Engineer: The starting design is an antibody Fv against small, acid-soluble spore protein I from Cohnella. How does it sit?

Target: MELDLRQAINQRVQGKSTDELTEIVESSIGNEEMALPGLGVLFELIWKDSTAAARKKMVETLHKQLSVH

Starting design: VH: QVQLQESGPGLVKPSQTLSLTCSFSGFSFSTRRVVLGWIRQPSGKGLEWLAHIYLRDKKSYNPSLKSRLTISKDTSKNQVSLKITSVTAADTAVYFCARLEHLLGVLDSWGQGTLVTVSS VL: DIQMTQSTSSLSASVGDRVTITCRASQSIGNYLNWYQQKPGKAVKLLIYWVSILRSGVPSRFSGSGSGTDYTLTISSLQQEDFATYFCQQSYSSPMTFGQGTKLEIK

Predicted complex (target, then binder):
Amino acid sequence: MELDLRQAINQRVQGKSTDELTEIVESSIGNEEMALPGLGVLFELIWKDSTAAARKKMVETLHKQLSVH
Amino acid sequence: QVQLQESGPGLVKPSQTLSLTCSFSGFSFSTRRVVLGWIRQPSGKGLEWLAHIYLRDKKSYNPSLKSRLTISKDTSKNQVSLKITSVTAADTAVYFCARLEHLLGVLDSWGQGTLVTVSS
Amino acid sequence: DIQMTQSTSSLSASVGDRVTITCRASQSIGNYLNWYQQKPGKAVKLLIYWVSILRSGVPSRFSGSGSGTDYTLTISSLQQEDFATYFCQQSYSSPMTFGQGTKLEIK
């Protein structure tokens, strides 16, 4: 059975501690294109478990970042 | 631009400790967001992973060599070091430093390698 | 440990040829399979990660395929600069392991 990239990343991050997840995020920021799927999966996991208020704040932060010149 | 450069002793006598240093540049370095490791290649043979060191000093070693390996880093000098104790002729190889993408396990940037010969 | 086998250690070809290099894992590796190019005296280069995704800047004549235990790297029209040694590598489980390499030589 072939795992797609989303499934593989989800499986790889299962059971990771807060410190390990922090390391993954920090080592992926500003790095090569191949780090982006990991960041995307992590963001999706965070989003799925967030309240409506937290989601709104995340999108507001993103919007501000995109408006900066 | 990621640049990695290995340096080592060239020649080491049996039973001594082999020490290697990887220097890196071209990264944004307010926080040292690089996971680095070591891979070796004996002449005419395949590549063998040795160790990685992570941002928060977690270390991972090849179990077959773990008792002889020590990996460390010096963030102020942008350096990662590897020591191999009690060397024999089997440790003669080209030693590479490489950057690891953690989740997919990809070695996305490599140094040119440095040859270390273990000889009497 | 997962053993990675490249059954062909050396392969002769001419410029313009289509070349296929194979890699077999001792167990299923879930598409955690990467390909590297090595030339003497130079840094090893990542070509392909996750079976088939080309690293930015890698020419489109390179492609990867496979699943489970069997994986291939293909060069569709061999160029002079492609004569090198090619390694597969699994990252499914620690320790990460590499194939022994396939040296591609000018015929």
């Amino acid at each position: 059975m072939e795992l797609d990239l989303r499934q593989a990343i989800n499986q790889r991050v299962q059971g990771k501690s807060t410190d390990e997840l922090t390391e993954i995020v920090e080592s992926s920021i500003g790095n090569e294109e191949m780090a982006l799927p990991g960041l995307g999966v992590l963001f999706e996991l965070i989003w799925k478990d967030s309240t409506a208020a937290a989601r709104k704040k995340m999108v507001e932060t993103l919007h501000k970042q995109l408006s900066v010149h | 631009q990621v640049q990695l450069q290995e340096s080592g002793p060239g020649l080491v006598k049996p039973s001594q400790t082999l020490s290697l240093t990887c220097s890196f540049s071209g990264f944004s370095f307010s926080t040292r967001r690089v996971v680095l490791g070591w891979i070796r290649q004996p002449s005419g043979k395949g590549l063998e992973w040795l160790a990685h060191i992570y941002l928060r000093d977690k270390k991972s070693y090849n179990p077959s060599l773990k008792s002889r390996l020590t990996i460390s880093k010096d963030t102020s000098k942008n350096q990662v070091s590897l020591k191999i104790t009690s060397v024999t002729a089997a440790d003669t190889a080209v030693y590479f430093c490489a950057r690891l993408e953690h989740l997919l396990g990809v070695l996305d940037s490599w140094g040119q390698g440095t040859l270390v010969t273990v000889s009497s | 440990d997962i053993q990675m086998t490249q059954s062909t250690s050396s392969l002769s070809a001419s410029v313009g040829d289509r070349v296929t290099i194979t890699c077999r894992a001792s167990q299923s590796i879930g598409n955690y399979l990467n390909w590297y190019q090595q030339k003497p005296g130079k840094a090893v280069k990542l070509l392909i990660y996750w079976v088939s995704i080309l690293r930015s800047g890698v020419p489109s004549r390179f492609s990867g395929s496979g699943s489970g235990t069997d994986y291939t790297l293909t060069i569709s029209s061999l160029q002079q600069e492609d004569f090198a040694t090619y390694f597969c590598q699994q990252s499914y489980s620690s320790p990460m392991t590499f194939g022994q390499g396939t040296k591609l030589e000018i015929k």

Analyst: Its placement on the target is uncertain. All structures and binding outcomes here are computed predictions, with no experimental measurement behind them. HC and LC mark the binder's heavy and light chains, and each chain is numbered sequentially.

Engineer: The first mutant changes HC K to R at position 58 and LC Y to F at position 32. What happens?

Analyst: Neither old residue has reliable contacts to compare. Predicted affinity increases greatly, making this the running best. HC R58 in CDR-H2 forms a salt bridge with target E23, while LC F32 in CDR-L1 rests against target A8, Q11 and R12. Either substitution could be responsible.

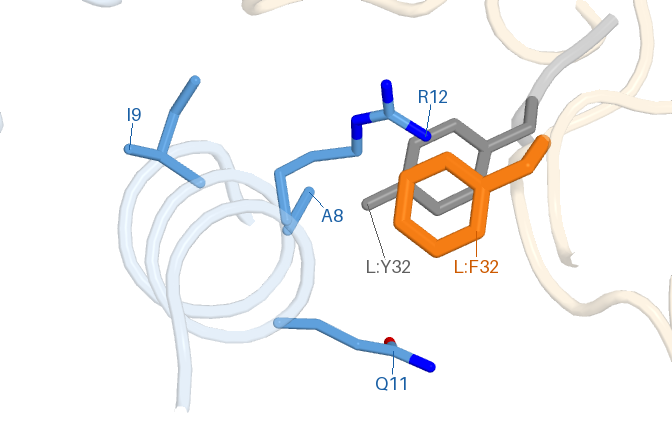
LC Y to F at position 32 near target A8, Q11 and R12, with the old side chain gray, the new orange and the target blue. In every panel, a dashed line is a polar contact in that particular model; the text goes by what most predictions agree on, which may be fewer bonds.

Engineer: What about LC N to V at position 31, which touches target L3?

Analyst: That is predicted to strengthen binding and is kept. Valine meets the same leucine, probably suiting its nonpolar surface better than an amide does.

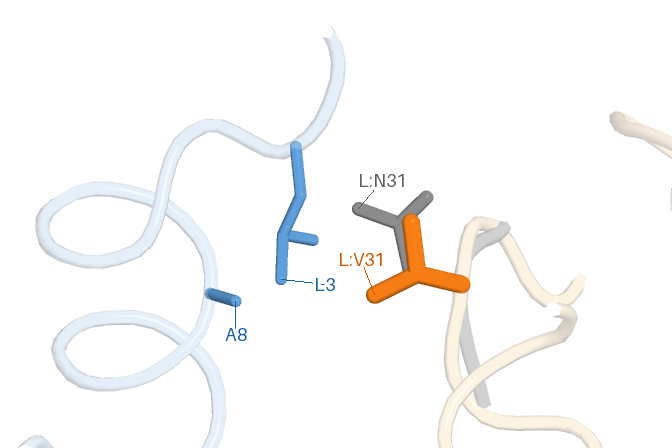
LC N to V at position 31, near target L3 and A8.

Engineer: In CDR-H3, HC E101 hydrogen-bonds to target S28. How does E to N at position 101 fare?

Analyst: Predicted affinity decreases, so the running best stands. Asparagine only grazes target M34 and A35. Losing the hydrogen bond may outweigh a new salt bridge between HC R99 and target E32.

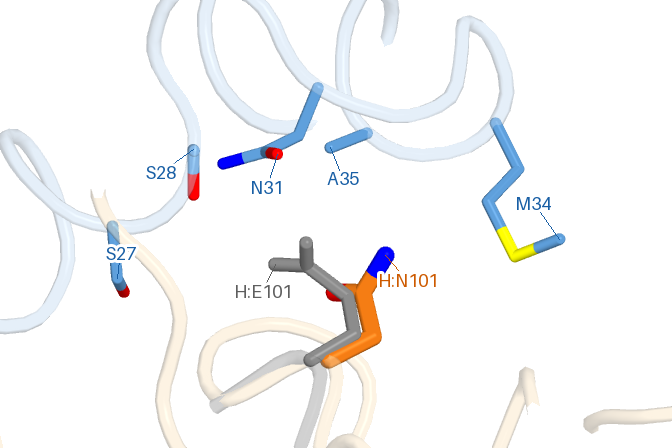
HC E to N at position 101, near target S28, M34 and A35.

Engineer: And HC G to N at position 105 with LC G to S at position 30?

Analyst: HC G105 brushes target R12, and LC G30 has no lasting contact. Predicted affinity is essentially unchanged, so neither is kept. HC N105 leans on target R12 and LC S30 hydrogen-bonds to target Q11, but LC S91 loses its backbone hydrogen bond to target R12, perhaps cancelling the gains.

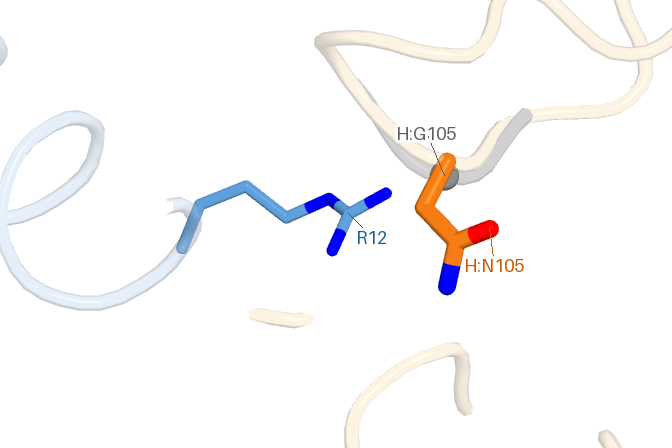
HC G to N at position 105, beside target R12.

Engineer: Suppose HC R to F at position 56 accompanies HC E to N at position 101?

Analyst: The arginine forms a salt bridge with target E26, and the glutamate bonds to target S28. The pair is predicted to impair binding and is dropped. HC F56 lies against target T22 and E23, while HC N101 skims target M34 and A35. The lost polar contacts may be the cost.

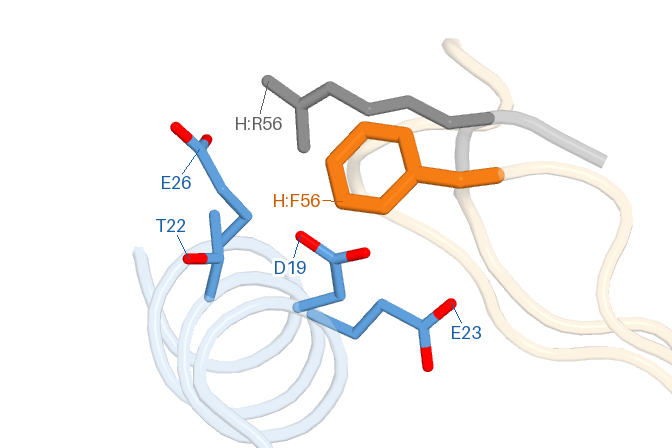
HC R to F at position 56, near target T22, E23 and E26.

Engineer: How about HC L to V at position 55, R to F at position 56 and G to N at position 105?

Analyst: Beforehand, the leucine touches target E23, E26 and S27, the arginine pairs with target E26, and the glycine brushes target R12. Predicted affinity increases, and all three join the running best. HC V55 contacts target E26 and S27, HC F56 target T22 and E26, and HC N105 target R12. In CDR-H1, HC R33 gains a salt bridge to target E26, possibly replacing the lost one. No substitution can take sole credit.

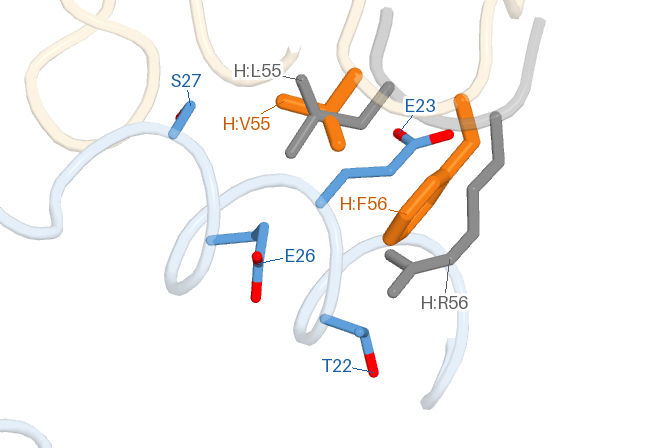
HC L to V at position 55 and R to F at position 56, near target T22, E26 and S27.

Engineer: What follows from HC F to H at position 56 and L to S at position 104?

Analyst: The phenylalanine rests on target T22 and E26, the leucine on target M34. This mutant is predicted to weaken binding sharply and is discarded. Histidine hydrogen-bonds to target E26, but serine scarcely reaches target R12 and M34. Lost hydrophobic packing is a plausible cause, though polar contacts elsewhere also disappear.

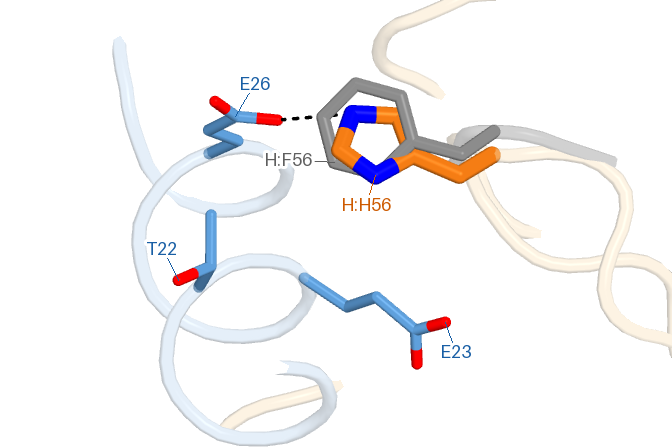
HC F to H at position 56, near target T22, E23 and E26.

Engineer: HC S60 has no persistent target contact. What does S to E at position 60 do?

Analyst: Predicted affinity stays about level, and serine remains. Glutamate finds no partner either, suggesting this position lies outside the interface.

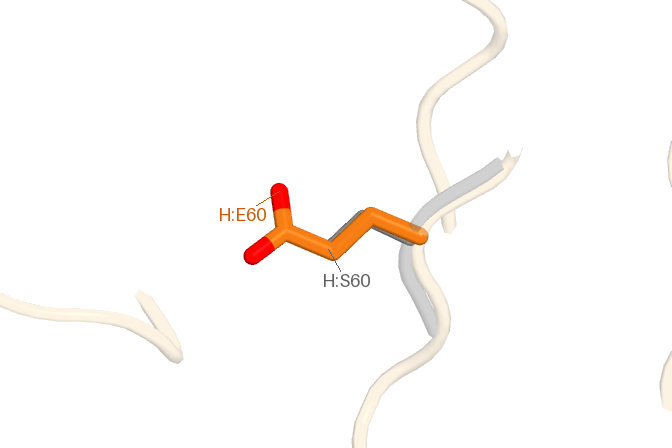
HC S to E at position 60, with no target residue close enough to draw.

Engineer: Take HC F to K at position 29, V to Q at position 55 and F to R at position 56.

Analyst: HC F29 covers target I29, G30 and N31, while the other two flank target E26. Predicted affinity decreases, and none is kept. Glutamine hydrogen-bonds to target E26 and arginine forms a salt bridge with it, but lysine holds no contact. Uncovering that target loop may cost more than these bonds return.

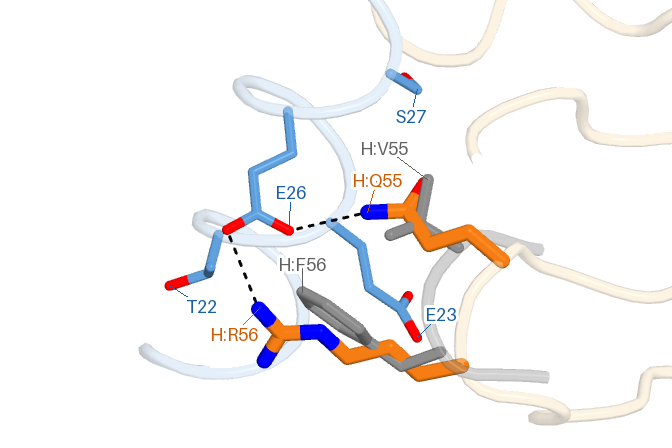
HC V to Q at position 55 and F to R at position 56, near target E23 and E26.

Engineer: And HC F to E at position 29 with L to Q at position 103?

Analyst: HC F29 covers that same loop, and HC L103 nestles among target I9, I24, G38, L39 and L42. The combination is predicted to impair binding, so both old residues stay. Glutamate hardly meets the loop. Glutamine hydrogen-bonds to target S28 and the A35 backbone but loses target I9, L39 and L42. Both sites probably prefer nonpolar bulk.

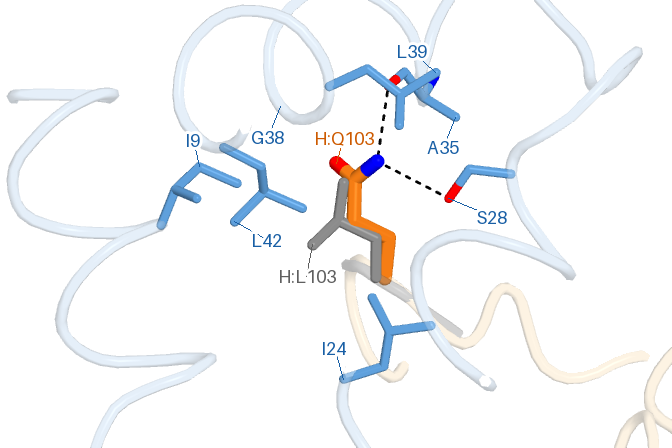
HC L to Q at position 103, among target I9, I24, S28, L39 and L42.

Engineer: What about HC S to E at position 60, LC I to V at position 29 and LC R to F at position 55?

Analyst: Only LC R55, in CDR-L2, has a steady partner, forming a salt bridge with target E32. There is little change in predicted affinity, and the running best stands. LC F55 settles against target M34, perhaps an even trade, while the other two remain unengaged.

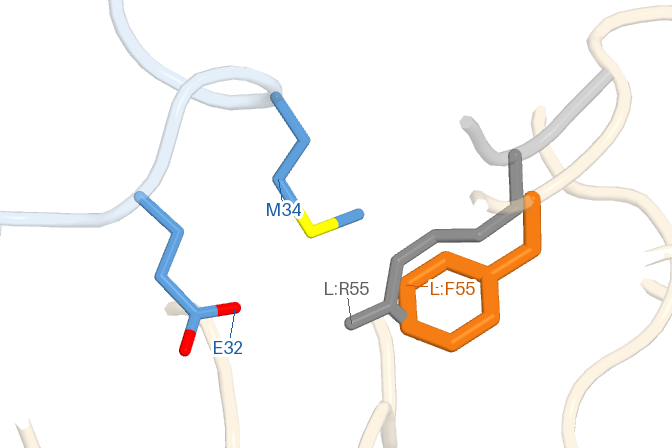
LC R to F at position 55, near target E32 and M34.

Engineer: And LC R to L at position 55 alone, starting from that same salt bridge?

Analyst: Predicted affinity again holds steady, so arginine stays. Leucine also touches target M34, suggesting that packing and charge pairing serve about equally here.

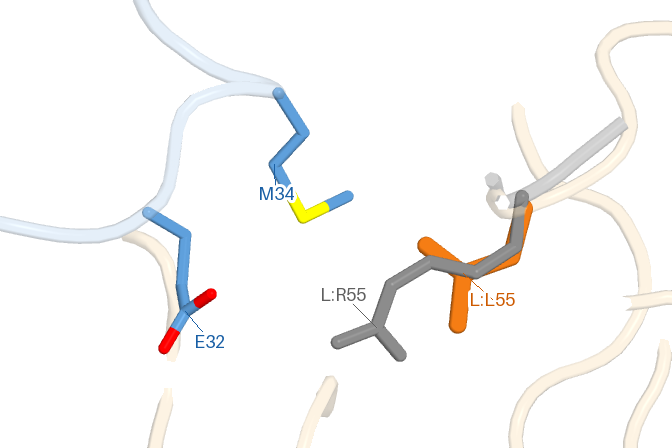
LC R to L at position 55, near target E32 and M34.

Engineer: Consider HC E to N at position 101, HC D to T at position 108 and LC G to S at position 30.

Analyst: In the running best, HC E101 hydrogen-bonds to target S28 and N31 and touches target M34 and A35. HC D108 meets target M34 and sits near the like charge of target E32, while LC G30 is unengaged. This mutant is predicted to improve binding, and all three carry forward. HC N101 and T108 both hydrogen-bond to target E32, and LC S30 to target Q11. The asparagine hurt alone and the serine appeared in a neutral pair, so relief of charge repulsion is a plausible reason, though nothing isolates it.

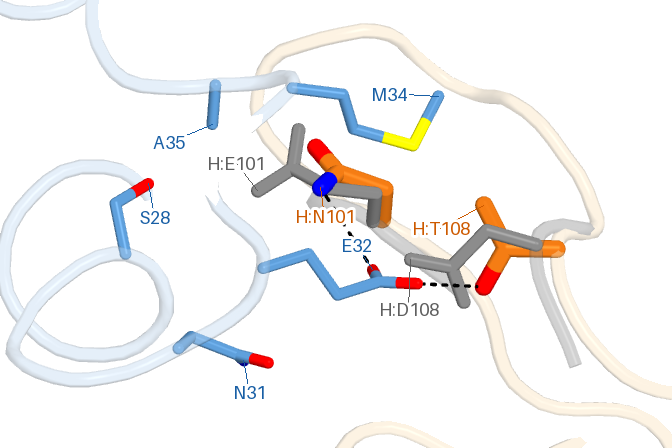
HC E to N at position 101 and D to T at position 108, near target S28, E32 and M34.

Engineer: With LC S30 bonded to target Q11, what does S to R at position 30 do?

Analyst: It leaves predicted affinity about the same and is not adopted. Arginine lies against target Q11, apparently making up for the hydrogen bond.

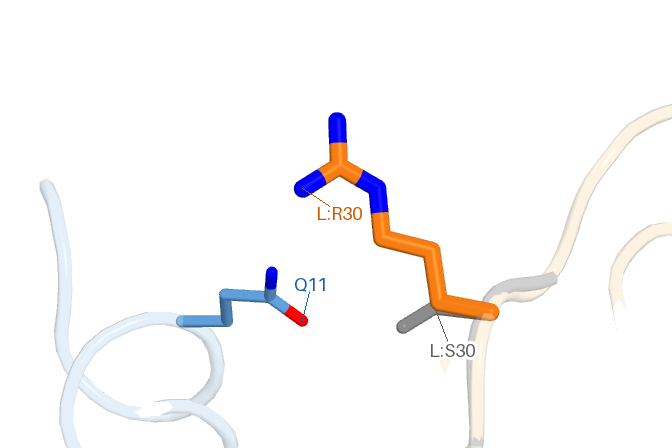
LC S to R at position 30, beside target Q11.

Engineer: How do HC R to T at position 58 and L to V at position 103 fare?

Analyst: The arginine forms salt bridges with target E20 and E23, and the leucine fills the hydrophobic pocket. Predicted affinity decreases steeply, so both are retained. Threonine offers just a hydrogen bond to target E23, and valine misses target I9, L39 and L42. Lost charge pairing and shorter reach may both matter.

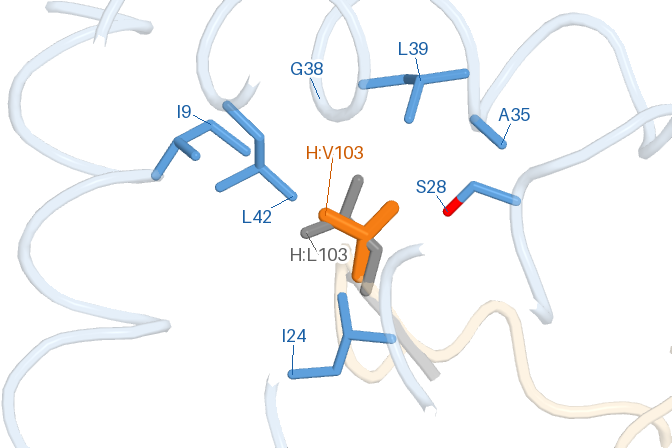
HC L to V at position 103, among target I9, I24, L39 and L42.

Engineer: What about HC R to Y at position 33 and H to Y at position 102?

Analyst: HC R33 bonds to the side chain and backbone of target E26 and touches target I29. HC H102 hydrogen-bonds to target E20 and R12 and touches target E23 and I24. The pair is predicted to weaken binding and is set aside. HC Y33 merely rests on target E26, and HC Y102 keeps the histidine's contacts except target E20. Tyrosines seem to suit this acidic patch less well.

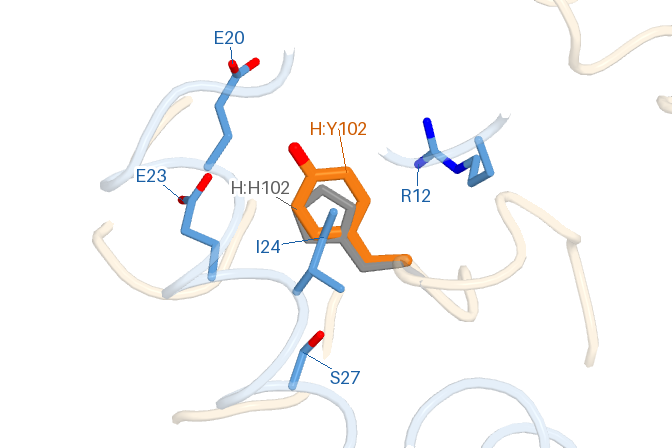
HC H to Y at position 102, near target R12, E20, E23 and I24.

Engineer: Which design is best overall?

Analyst: The one carrying HC V55, F56, R58, N101, N105 and T108 with LC S30, V31 and F32. Its predicted affinity is far above the start's, and its interface is modelled with confidence.

Final design: VH: QVQLQESGPGLVKPSQTLSLTCSFSGFSFSTRRVVLGWIRQPSGKGLEWLAHIYVFDRKSYNPSLKSRLTISKDTSKNQVSLKITSVTAADTAVYFCARLNHLLNVLTSWGQGTLVTVSS VL: DIQMTQSTSSLSASVGDRVTITCRASQSISVFLNWYQQKPGKAVKLLIYWVSILRSGVPSRFSGSGSGTDYTLTISSLQQEDFATYFCQQSYSSPMTFGQGTKLEIK

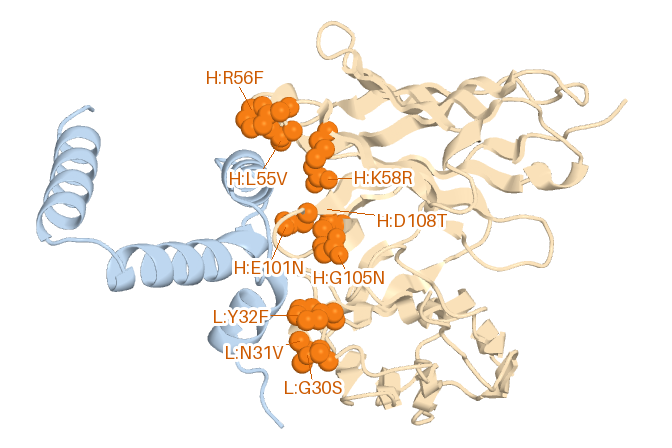
The final complex, with the target pale blue, the binder pale orange and side chains that differ from the start as orange spheres.

Engineer: What does this target want from a binder?

Analyst: The predictions favor a hydrophobic CDR-H3 tip, with HC L103 reaching target I9, L39 and L42 and HC L104 against target M34. Nonpolar support comes from HC F29 on the target's G30 loop, LC V31 on target L3, and LC F32 and W50 along target A8 and R12.

Target E20, E23 and E26 appear best matched by arginines at HC 33 and 58 and a hydrogen-bonding histidine at HC 102. Near target E32, neutral polar residues at HC 101 and 108 are favored together. HC 60 and LC 55 tolerate the alternatives tried.

The predictions argue against shorter or polar replacements at HC 103 and 104, charge at HC 29, removing those arginines, and asparagine at HC 101 on its own. Most of these preferences come from combined substitutions, so their individual weights remain uncertain.